# Reading a Greasy Groove with Charged Edges: A Nanobody on ColR

How does a small protein hold on to a surface that is mostly oily but dotted with charge? Oily side chains gain by hiding from water, while charged and polar ones lose if they are buried without a partner. A binder here has to satisfy both kinds of neighbor at once.

The target is ColR, a DNA-binding response regulator from Gammaproteobacteria; the chain shown may be one domain of it. The binder is a nanobody, numbered sequentially along its chain. All structures here are modelled, and each change in binding is read from how a structure prediction model scores the variant's interface, not from an experiment.

Target: MQVADLVYDLDTLEVTREGRMLKLNPVGLKLLAVLMQKSPHVLRREILEEALWGDDCPDSDSLRSHVHQLRQVIDKPFGKPLLQTVHGVGYRLAEGRDGV

Starting nanobody: QVKLEESGGGLVQAGGSLRLSCAASGRTFGILVMGWFRQTPGKERELVAAIITVTGYTHYADSVKGRFTISRDNAKSTVYLQMNSLKPEDTAVYYCAAGYDTNRWDYWGPGTQVTVSS

Folding the sequences together gives this model.
């Protein structure tokens, strides 16, 4: 799977960006896989929570915490952010800004 | 923590079909990806097909595209490989594999032999 320069290689299960291998925890990998498959669509919080934990979501801040951790790995070391918050709606993985 | 068992291998004539099954047991909720590899003697294992468990996204090697189909039974943590239009070059030991952690296939089944005669 690929979104811009972010690659999840299913032959090796390696996640790379700009040729740099990224290390993710199991929850981070699930979150990334869901976001990558549905890119560039916005996924609502409840859809992401269901995918990650089913009916057993730990608390209301757990998704936000894991989104933050995922950003630290896939976005913060790089020049262009891919993980976007759509306020009041949810999250998406997409390249670029529409500038507007 | 995860155990994988393959079934459905055997001998088949060229042009025939087989369906492989892989049953996963143990901590199966945490499995991120399941797949099928194959290996012939003297060669490295190659990925045949993979499925991302949470999304159902599928990936195939070019050599099997259009002939093989990976699918998953969500209720049983079972993965299938439907192999159609089999060729002698598909002869190999087929391994079920699962990825639980980043950057590797963590769990492997013992393998099942598929032999395609001409």
């Amino acid at each position: 799977m690929q979104v811009a320069d972010l690659v999840y290689d299913l032959d090796t299960l390696e996640v790379t960006r700009e040729g740099r291998m990224l290390k993710l925890n199991p929850v981070g990998l699930k979150l990334l896989a869901v976001l990558m498959q549905k890119s560039p669509h916005v996924l609502r919080r409840e859809i992401l929570e269901e995918a990650l934990w089913g009916d057993d979501c730990p608390d209301s801040d757990s998704l936000r915490s894991h989104v933050h951790q995922l950003r630290q790995v896939i976005d913060k070391p790089f020049g262009k952010p891919l993980l976007q918050t759509v306020h009041g709606v949810g999250y998406r993985l997409a390249e670029g800004r529409d500038g507007v | 923590q995860v155990k994988l068992e393959e079934s459905g291998g055997g001998l088949v004539q060229a042009g025939g079909s087989l369906r492989l099954s892989c049953a996963a047991s143990g901590r199966t909720f945490g499995i991120l990806v399941m797949g099928w590899f194959r290996q012939t003697p003297g060669k490295e294992r190659e990925l045949v097909a993979a499925i991302i468990t949470v999304t159902g996204y599928t990936h195939y090697a070019d050599s099997v595209k259009g002939r093989f189909t990976i699918s998953r039974d969500n209720a049983k943590s079972t993965v299938y490989l439907q192999m159609n239009s089999l060729k002698p070059e598909d002869t190999a030991v087929y391994y079920c594999a699962a990825g639980y952690d980043t950057n590797r296939w963590d769990y492997w089944g013992p393998g099942t032999q598929v032999t395609v005669s001409s």

On the target, a helix offers P26, L29, K30, A33, V34 and Q37, while strands and a loop bring M1, Y8, L10, D11 and L13. The nanobody meets them with its three binding loops, CDR1, CDR2 and CDR3. This starting design is the first template.

## CDR3 beside the target's L13

Problem: Trial 1 makes the mutation G99V, early in CDR3. G99 has no side chain and only grazes the target's L13. Does a small oily group help here?

Solution: The variant is expected to be a stronger binder, and it becomes the template. V99 now rests against L13, and the binder's H59 reaches D11, although W105 loses its hydrogen bond to the D11 backbone. Oily contact with L13 is a likely reason for the gain.

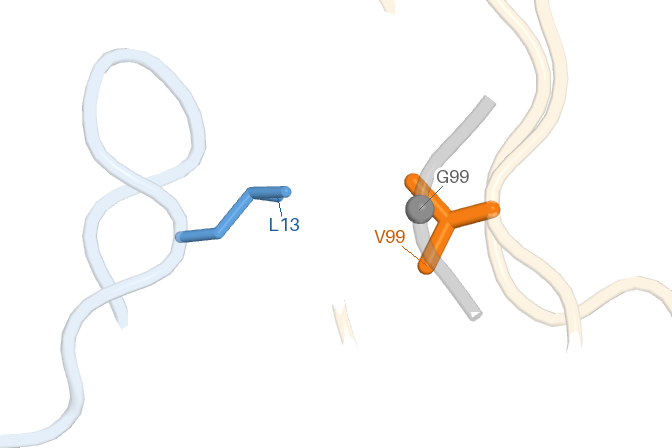
G99V beside the target's L13, with the old side chain gray, the new one orange and the target residue blue. Dashes in these pictures mark polar contacts in a single prediction; a bond that most other predictions lack is treated as absent in the text.

## CDR1 and CDR2 against the helix

Problem: Trial 2 makes the mutation L32W in CDR1. L32 lies against the target's K30. Would a broad aromatic ring cover more of the helix?

Solution: Predicted binding is far weaker, so the template stays. The model finds no reliable placement for W32, so its contacts can't be read. Tryptophan's bulk may simply be too much here.

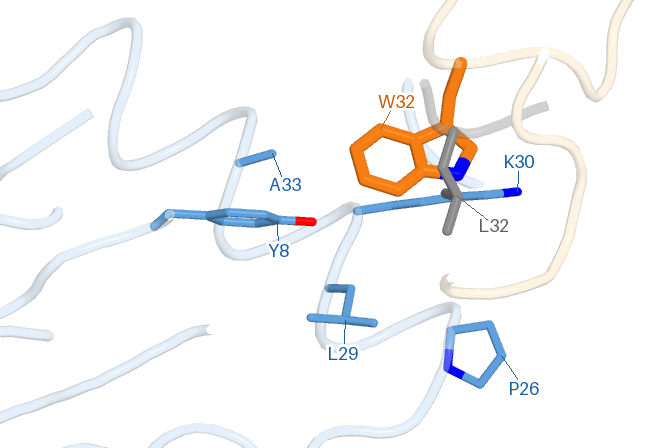
L32W near the target's Y8, P26, L29, K30 and A33.

Problem: Trial 3 turns to CDR2 with I52Y. I52 sits against the target's L10 and A33. Can this spot take a larger, partly polar ring?

Solution: A large predicted loss follows, and I52 is kept. The variant's pose is too uncertain to show what Y52 touches; the extra size is one plausible cause.

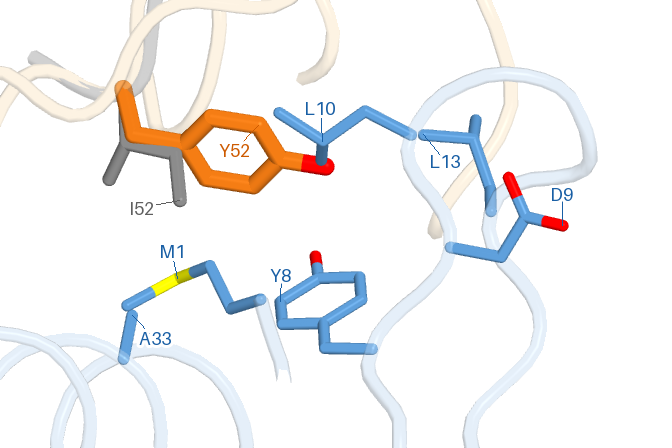
I52Y laid onto the earlier design's pose, near the target's M1, Y8, D9, L10, L13 and A33.

Problem: Trial 4 returns to CDR1 with L32E. The leucine still touches K30, which is positively charged. Should a negative side chain do better?

Solution: The variant is predicted to bind far more weakly, and the template is unchanged. No dependable pose emerges, so no salt bridge can be claimed. Perhaps a charge is costly so close to the oily P26 and L29.

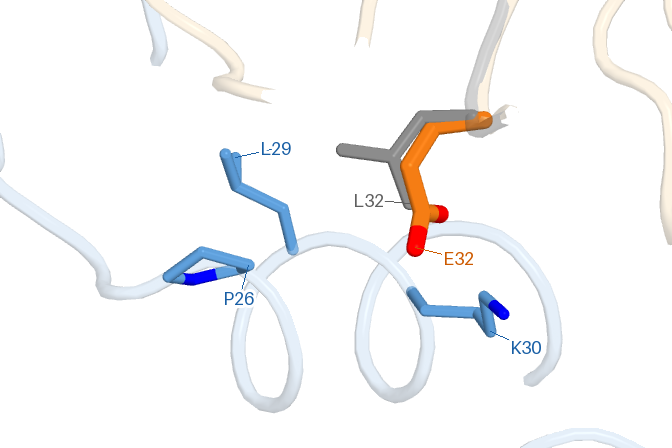
L32E laid onto the earlier design's pose, near the target's P26, L29 and K30.

## The CDR3 tip and its neighbors

Problem: Trial 5 makes the mutation D101N in CDR3. D101 brushes the target's P26 and little else. What happens when its negative charge goes but its size stays about the same?

Solution: The variant is expected to be a far stronger binder, and it becomes the template. Yet N101 makes no lasting contact of its own. Elsewhere, I52 gains the target's Y8 and N103 loses L29. These contacts don't account for so large a gain.

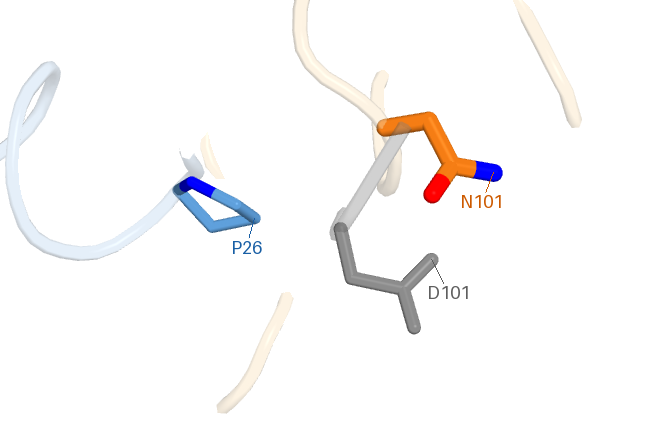
D101N near the target's P26.

Problem: Trial 6 makes the mutation L32V. In the new template L32 touches both P26 and K30 of the target. Is a slightly shorter oily side chain enough?

Solution: It is predicted to bind much worse, and L32 stays. V32 keeps K30 but loses P26, and I52 loses Y8, while F29 gains a backbone hydrogen bond to K30. The likely reason is valine's shorter reach.

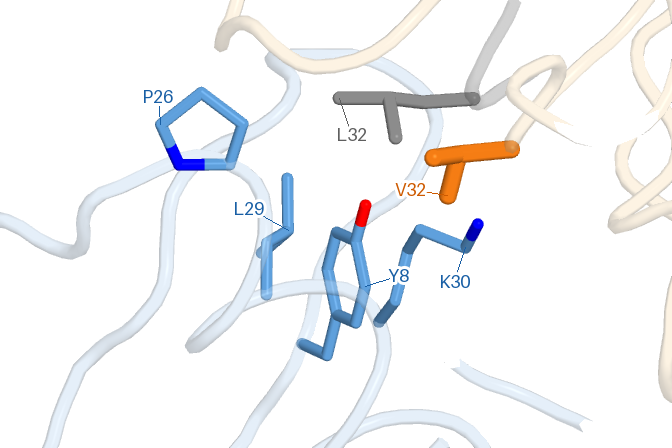
L32V near the target's Y8, P26, L29 and K30.

Problem: Trial 7 combines F29S/L32S/Y57L. In CDR1, F29 leans on the target's W53 and L32 on P26 and K30; in CDR2, Y57 covers M1 and L10. Can the interface spare these large side chains together?

Solution: Predicted binding is far weaker, and none of the three is carried forward. The model can't place the variant with confidence. Much oily and aromatic surface is lost, a reasonable suspect, but the trial can't divide the blame.

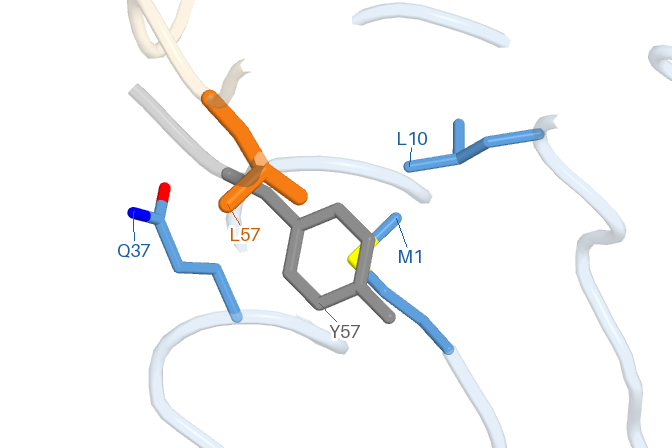
Y57L, one of the three mutations, near the target's M1, L10 and Q37.

Problem: Trial 8 makes the mutation T102V in CDR3. T102's side chain hydrogen-bonds to the backbone of the target's L24 and also touches P26 and L29. Is it better to give up the bond for an oilier side chain?

Solution: A large predicted loss says no for this template, which remains in place. V102 merely grazes P26, and I52 loses Y8, though F29 gains a backbone hydrogen bond to K30. Losing the L24 bond without gaining oily contact probably hurts.

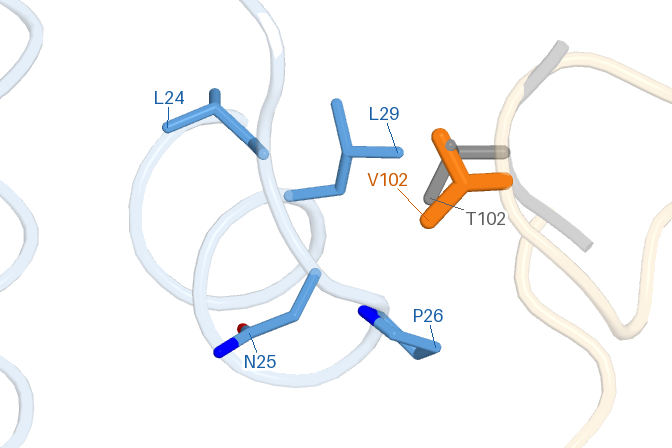
T102V near the target's L24, N25, P26 and L29.

## CDR2 and CDR3 along the helix

Problem: Trial 9 combines V54Y/T55I/T102V. In CDR2, V54 touches the target's V34 and A51, and T55 touches A33, V34 and Q37, with a backbone hydrogen bond to Q37. T102 still holds L24, P26 and L29. Does valine at 102 fare differently in new company?

Solution: The trio is predicted to bind more tightly and becomes the template. Y54 covers K30, A33 and V34; I55 adds M1 and keeps its backbone bond; V102 now lies against N25, P26 and L29. The wider oily contact may explain the gain, but no single mutation earns the credit.

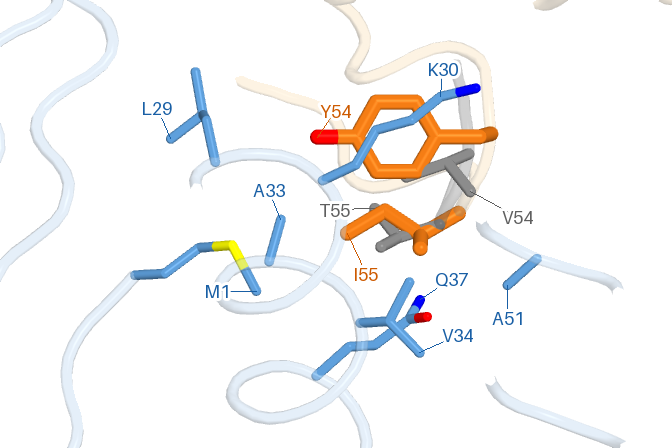
V54Y and T55I near the target's M1, L29, K30, A33, V34, Q37 and A51.

Problem: Trial 10 combines Y54V/Y100W/V102S. Y54 covers K30, A33 and V34, V102 covers N25, P26 and L29, and Y100, in CDR3, barely meets P26. Can a larger ring at 100 make up for smaller side chains at 54 and 102?

Solution: The variant is expected to be a much weaker binder, so the template holds. Its pose is unsettled, and the three effects can't be separated. Lost contact area at 54 and 102 is a possible cause.

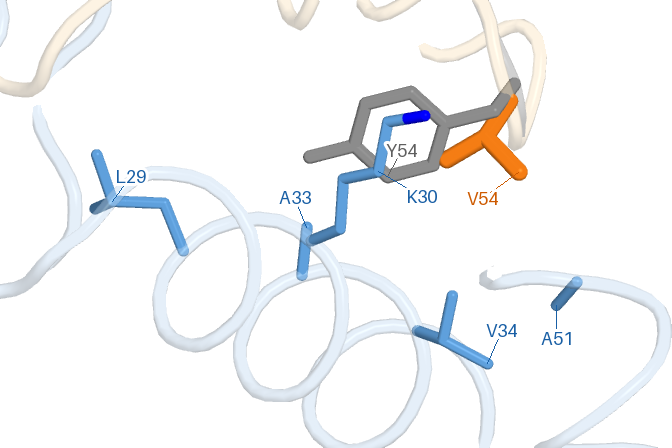
Y54V, one of the three mutations, near the target's L29, K30, A33, V34 and A51.

Problem: Trial 11 makes the mutation Y54Q alone. The tyrosine still lies over the target's K30, A33 and V34. Will a polar chain without a ring serve as well?

Solution: Predicted binding drops sharply, and Y54 is retained. Q54 has no trustworthy placement. The loss of the aromatic ring is the simplest suspect.

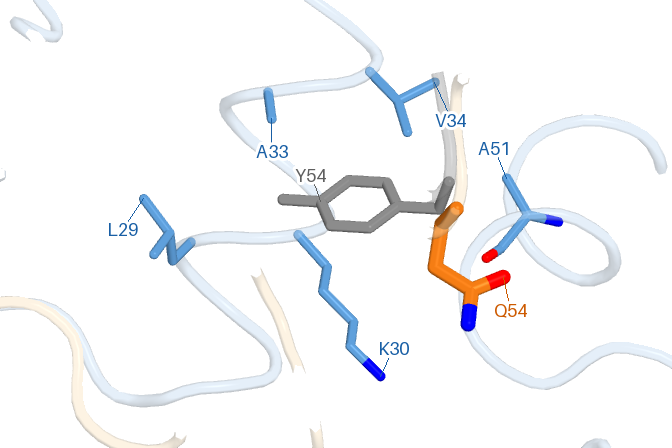
Y54Q near the target's L29, K30, A33, V34 and A51.

Problem: Trial 12 combines F29Y/Y54W/N103L. F29 only skims the target's K30, Y54 covers K30, A33 and V34, and N103, in CDR3, hydrogen-bonds through its side chain to the L13 backbone. Do two altered rings and an oilier CDR3 suit the site?

Solution: The trio is predicted to bind far worse and is set aside. No clear pose supports a contact-by-contact account. Leucine can't replace asparagine's side-chain hydrogen bond, which may matter, but the other two changes could be just as responsible.

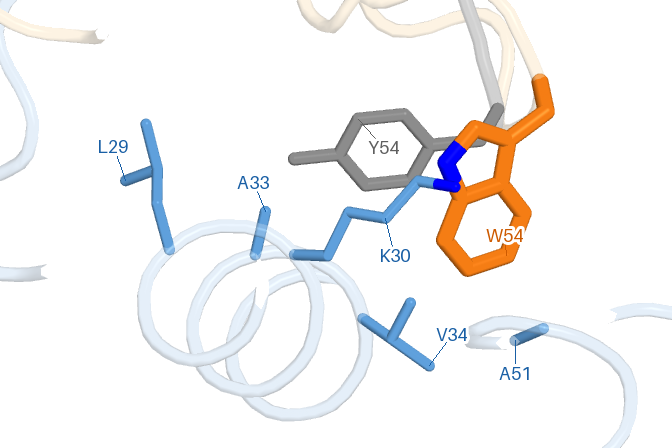
Y54W, one of the three mutations, laid onto the earlier design's pose near the target's L29, K30, A33, V34 and A51.

Problem: Trial 13 makes the mutation Y57L by itself. Y57 rests on the target's M1 and L10. Both are oily, so is leucine an adequate stand-in?

Solution: A large predicted loss results, and Y57 stays. The model gives no firm position for L57. Leucine is oily but smaller and not aromatic, so the ring itself probably matters.

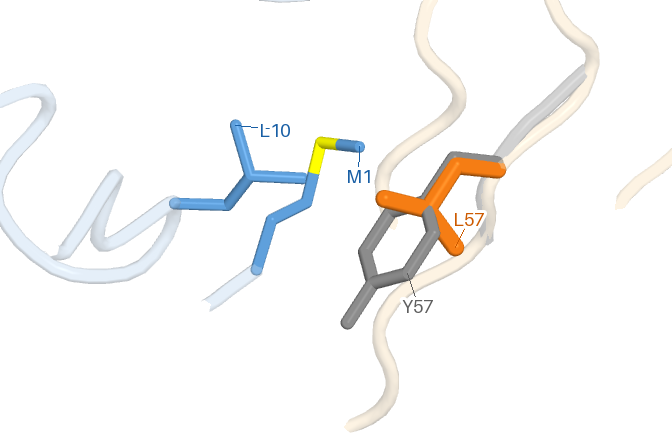
Y57L laid onto the earlier design's pose, near the target's M1 and L10.

Problem: Trial 14 makes the mutation Y54H. Tyrosine's large ring touches K30, A33 and V34 of the target. What does a smaller, more polar ring do in its place?

Solution: The variant is predicted to bind better and becomes the template. H54 gives up A33 and V34, but its side chain hydrogen-bonds to the K30 backbone while still touching K30. That polar contact plausibly repays the lost oily ones.

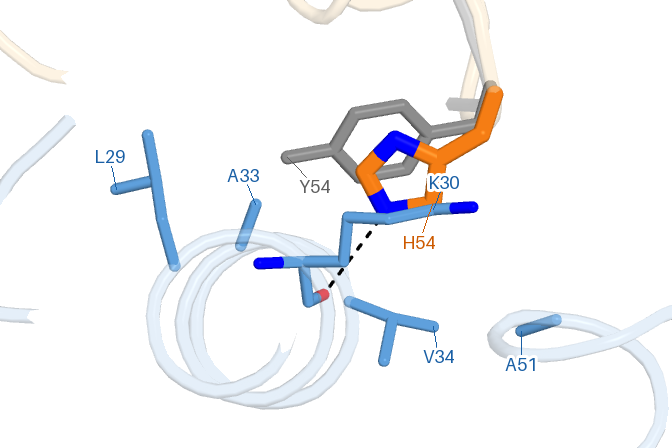
Y54H near the target's L29, K30, A33, V34 and A51.

Problem: Trial 15 combines H54V/V102S/W105F. H54 holds K30 as just described, V102 covers N25, P26 and L29, and W105, late in CDR3, lies against L13. Can all three be trimmed?

Solution: Predicted binding is far weaker, and the template stands. With no confident placement, the damage can't be assigned. Each replacement is smaller, and valine can't make histidine's side-chain hydrogen bond, so lost contact is a fair guess.

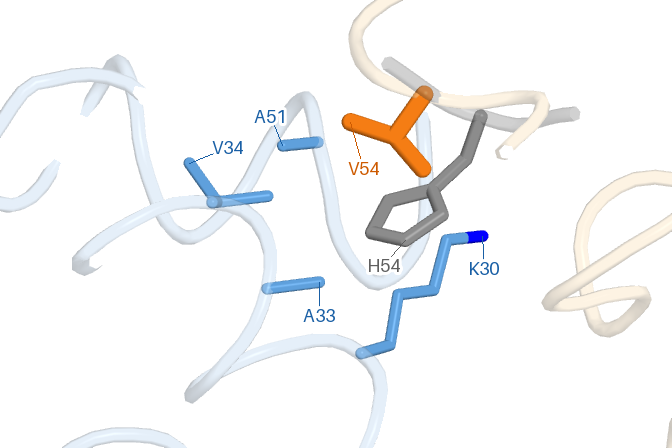
H54V, one of the three mutations, near the target's K30, A33, V34 and A51.

Problem: Trial 16 makes the mutation V102T, restoring the starting residue. V102 touches the target's N25, P26 and L29. Is the old hydrogen bond worth having back?

Solution: The variant is expected to be a far weaker binder, and V102 stays. T102 does regain the L24 backbone bond and keeps L29, but it loses N25 and P26, and V33 loses L10. In this template, oily contact seems to count for more than the bond.

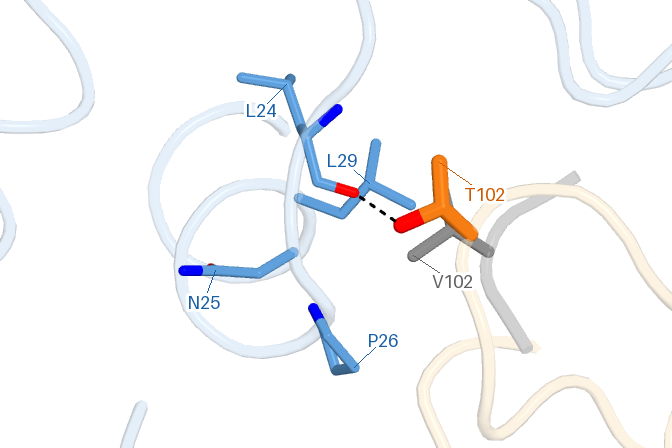
V102T near the target's L24, N25, P26 and L29.

Problem: Trial 17 makes the mutation Y57K. Y57 still covers the target's M1 and L10. Could a long, positively charged chain do the same job?

Solution: It is predicted to bind much more weakly, and the template is kept. K57 has no settled pose. A charge facing two oily residues, with no ring to cover them, is a likely reason.

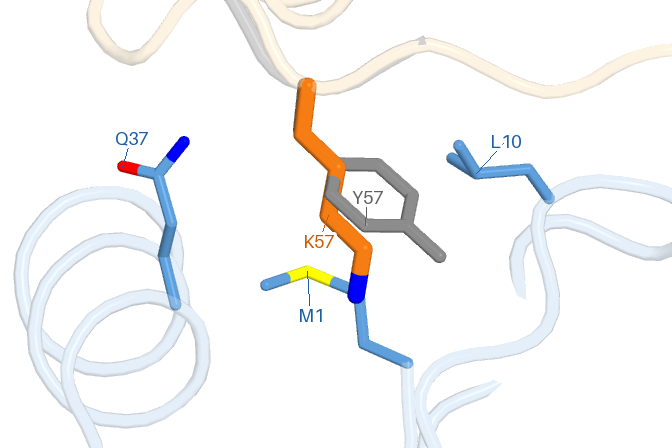
Y57K laid onto the earlier design's pose, near the target's M1, L10 and Q37.

## The whole interface

The best design is the template set in trial 14. It differs from the start by V54H/T55I/G99V/D101N/T102V and is predicted to bind far more tightly.

Final nanobody: QVKLEESGGGLVQAGGSLRLSCAASGRTFGILVMGWFRQTPGKERELVAAIITHIGYTHYADSVKGRFTISRDNAKSTVYLQMNSLKPEDTAVYYCAAVYNVNRWDYWGPGTQVTVSS

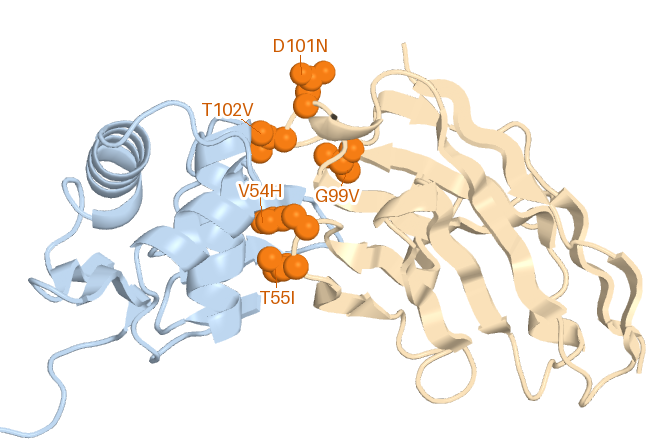
The whole final complex, target pale blue and binder pale orange, with side chains that differ from the start as orange spheres.

## What this target wants from a binder

The predictions favor an oily core with a few well-placed polar contacts. At 32 they favor leucine, near the target's P26 and K30: tryptophan, glutamate and valine all fare far worse. At 52, isoleucine suits Y8, L10 and A33, and tyrosine does not. At 57 they favor tyrosine over M1 and L10, and neither leucine nor lysine replaces it.

Position 54 favors a ring that can also make a polar contact. Histidine improves on tyrosine and glutamine falls short, while tryptophan and valine were tried against these rings only alongside other changes. Isoleucine at 55 and valine at 102 arrived together with a new residue at 54, so their separate worth is unclear. Valine at 102 even looks harmful before those partners are present, yet restoring threonine afterwards is costly too. That residue is best judged with its neighbors.

In CDR3, valine at 99 suits the target's L13, and asparagine at 101 is strongly favored over aspartate for reasons the contacts don't reveal. Positions 29, 103 and 105 changed only in groups, so caution there is sensible but unproven. What the predictions advise against is charge at 32 or 57, extra bulk at 32 or 52, and the loss of the ring at 57.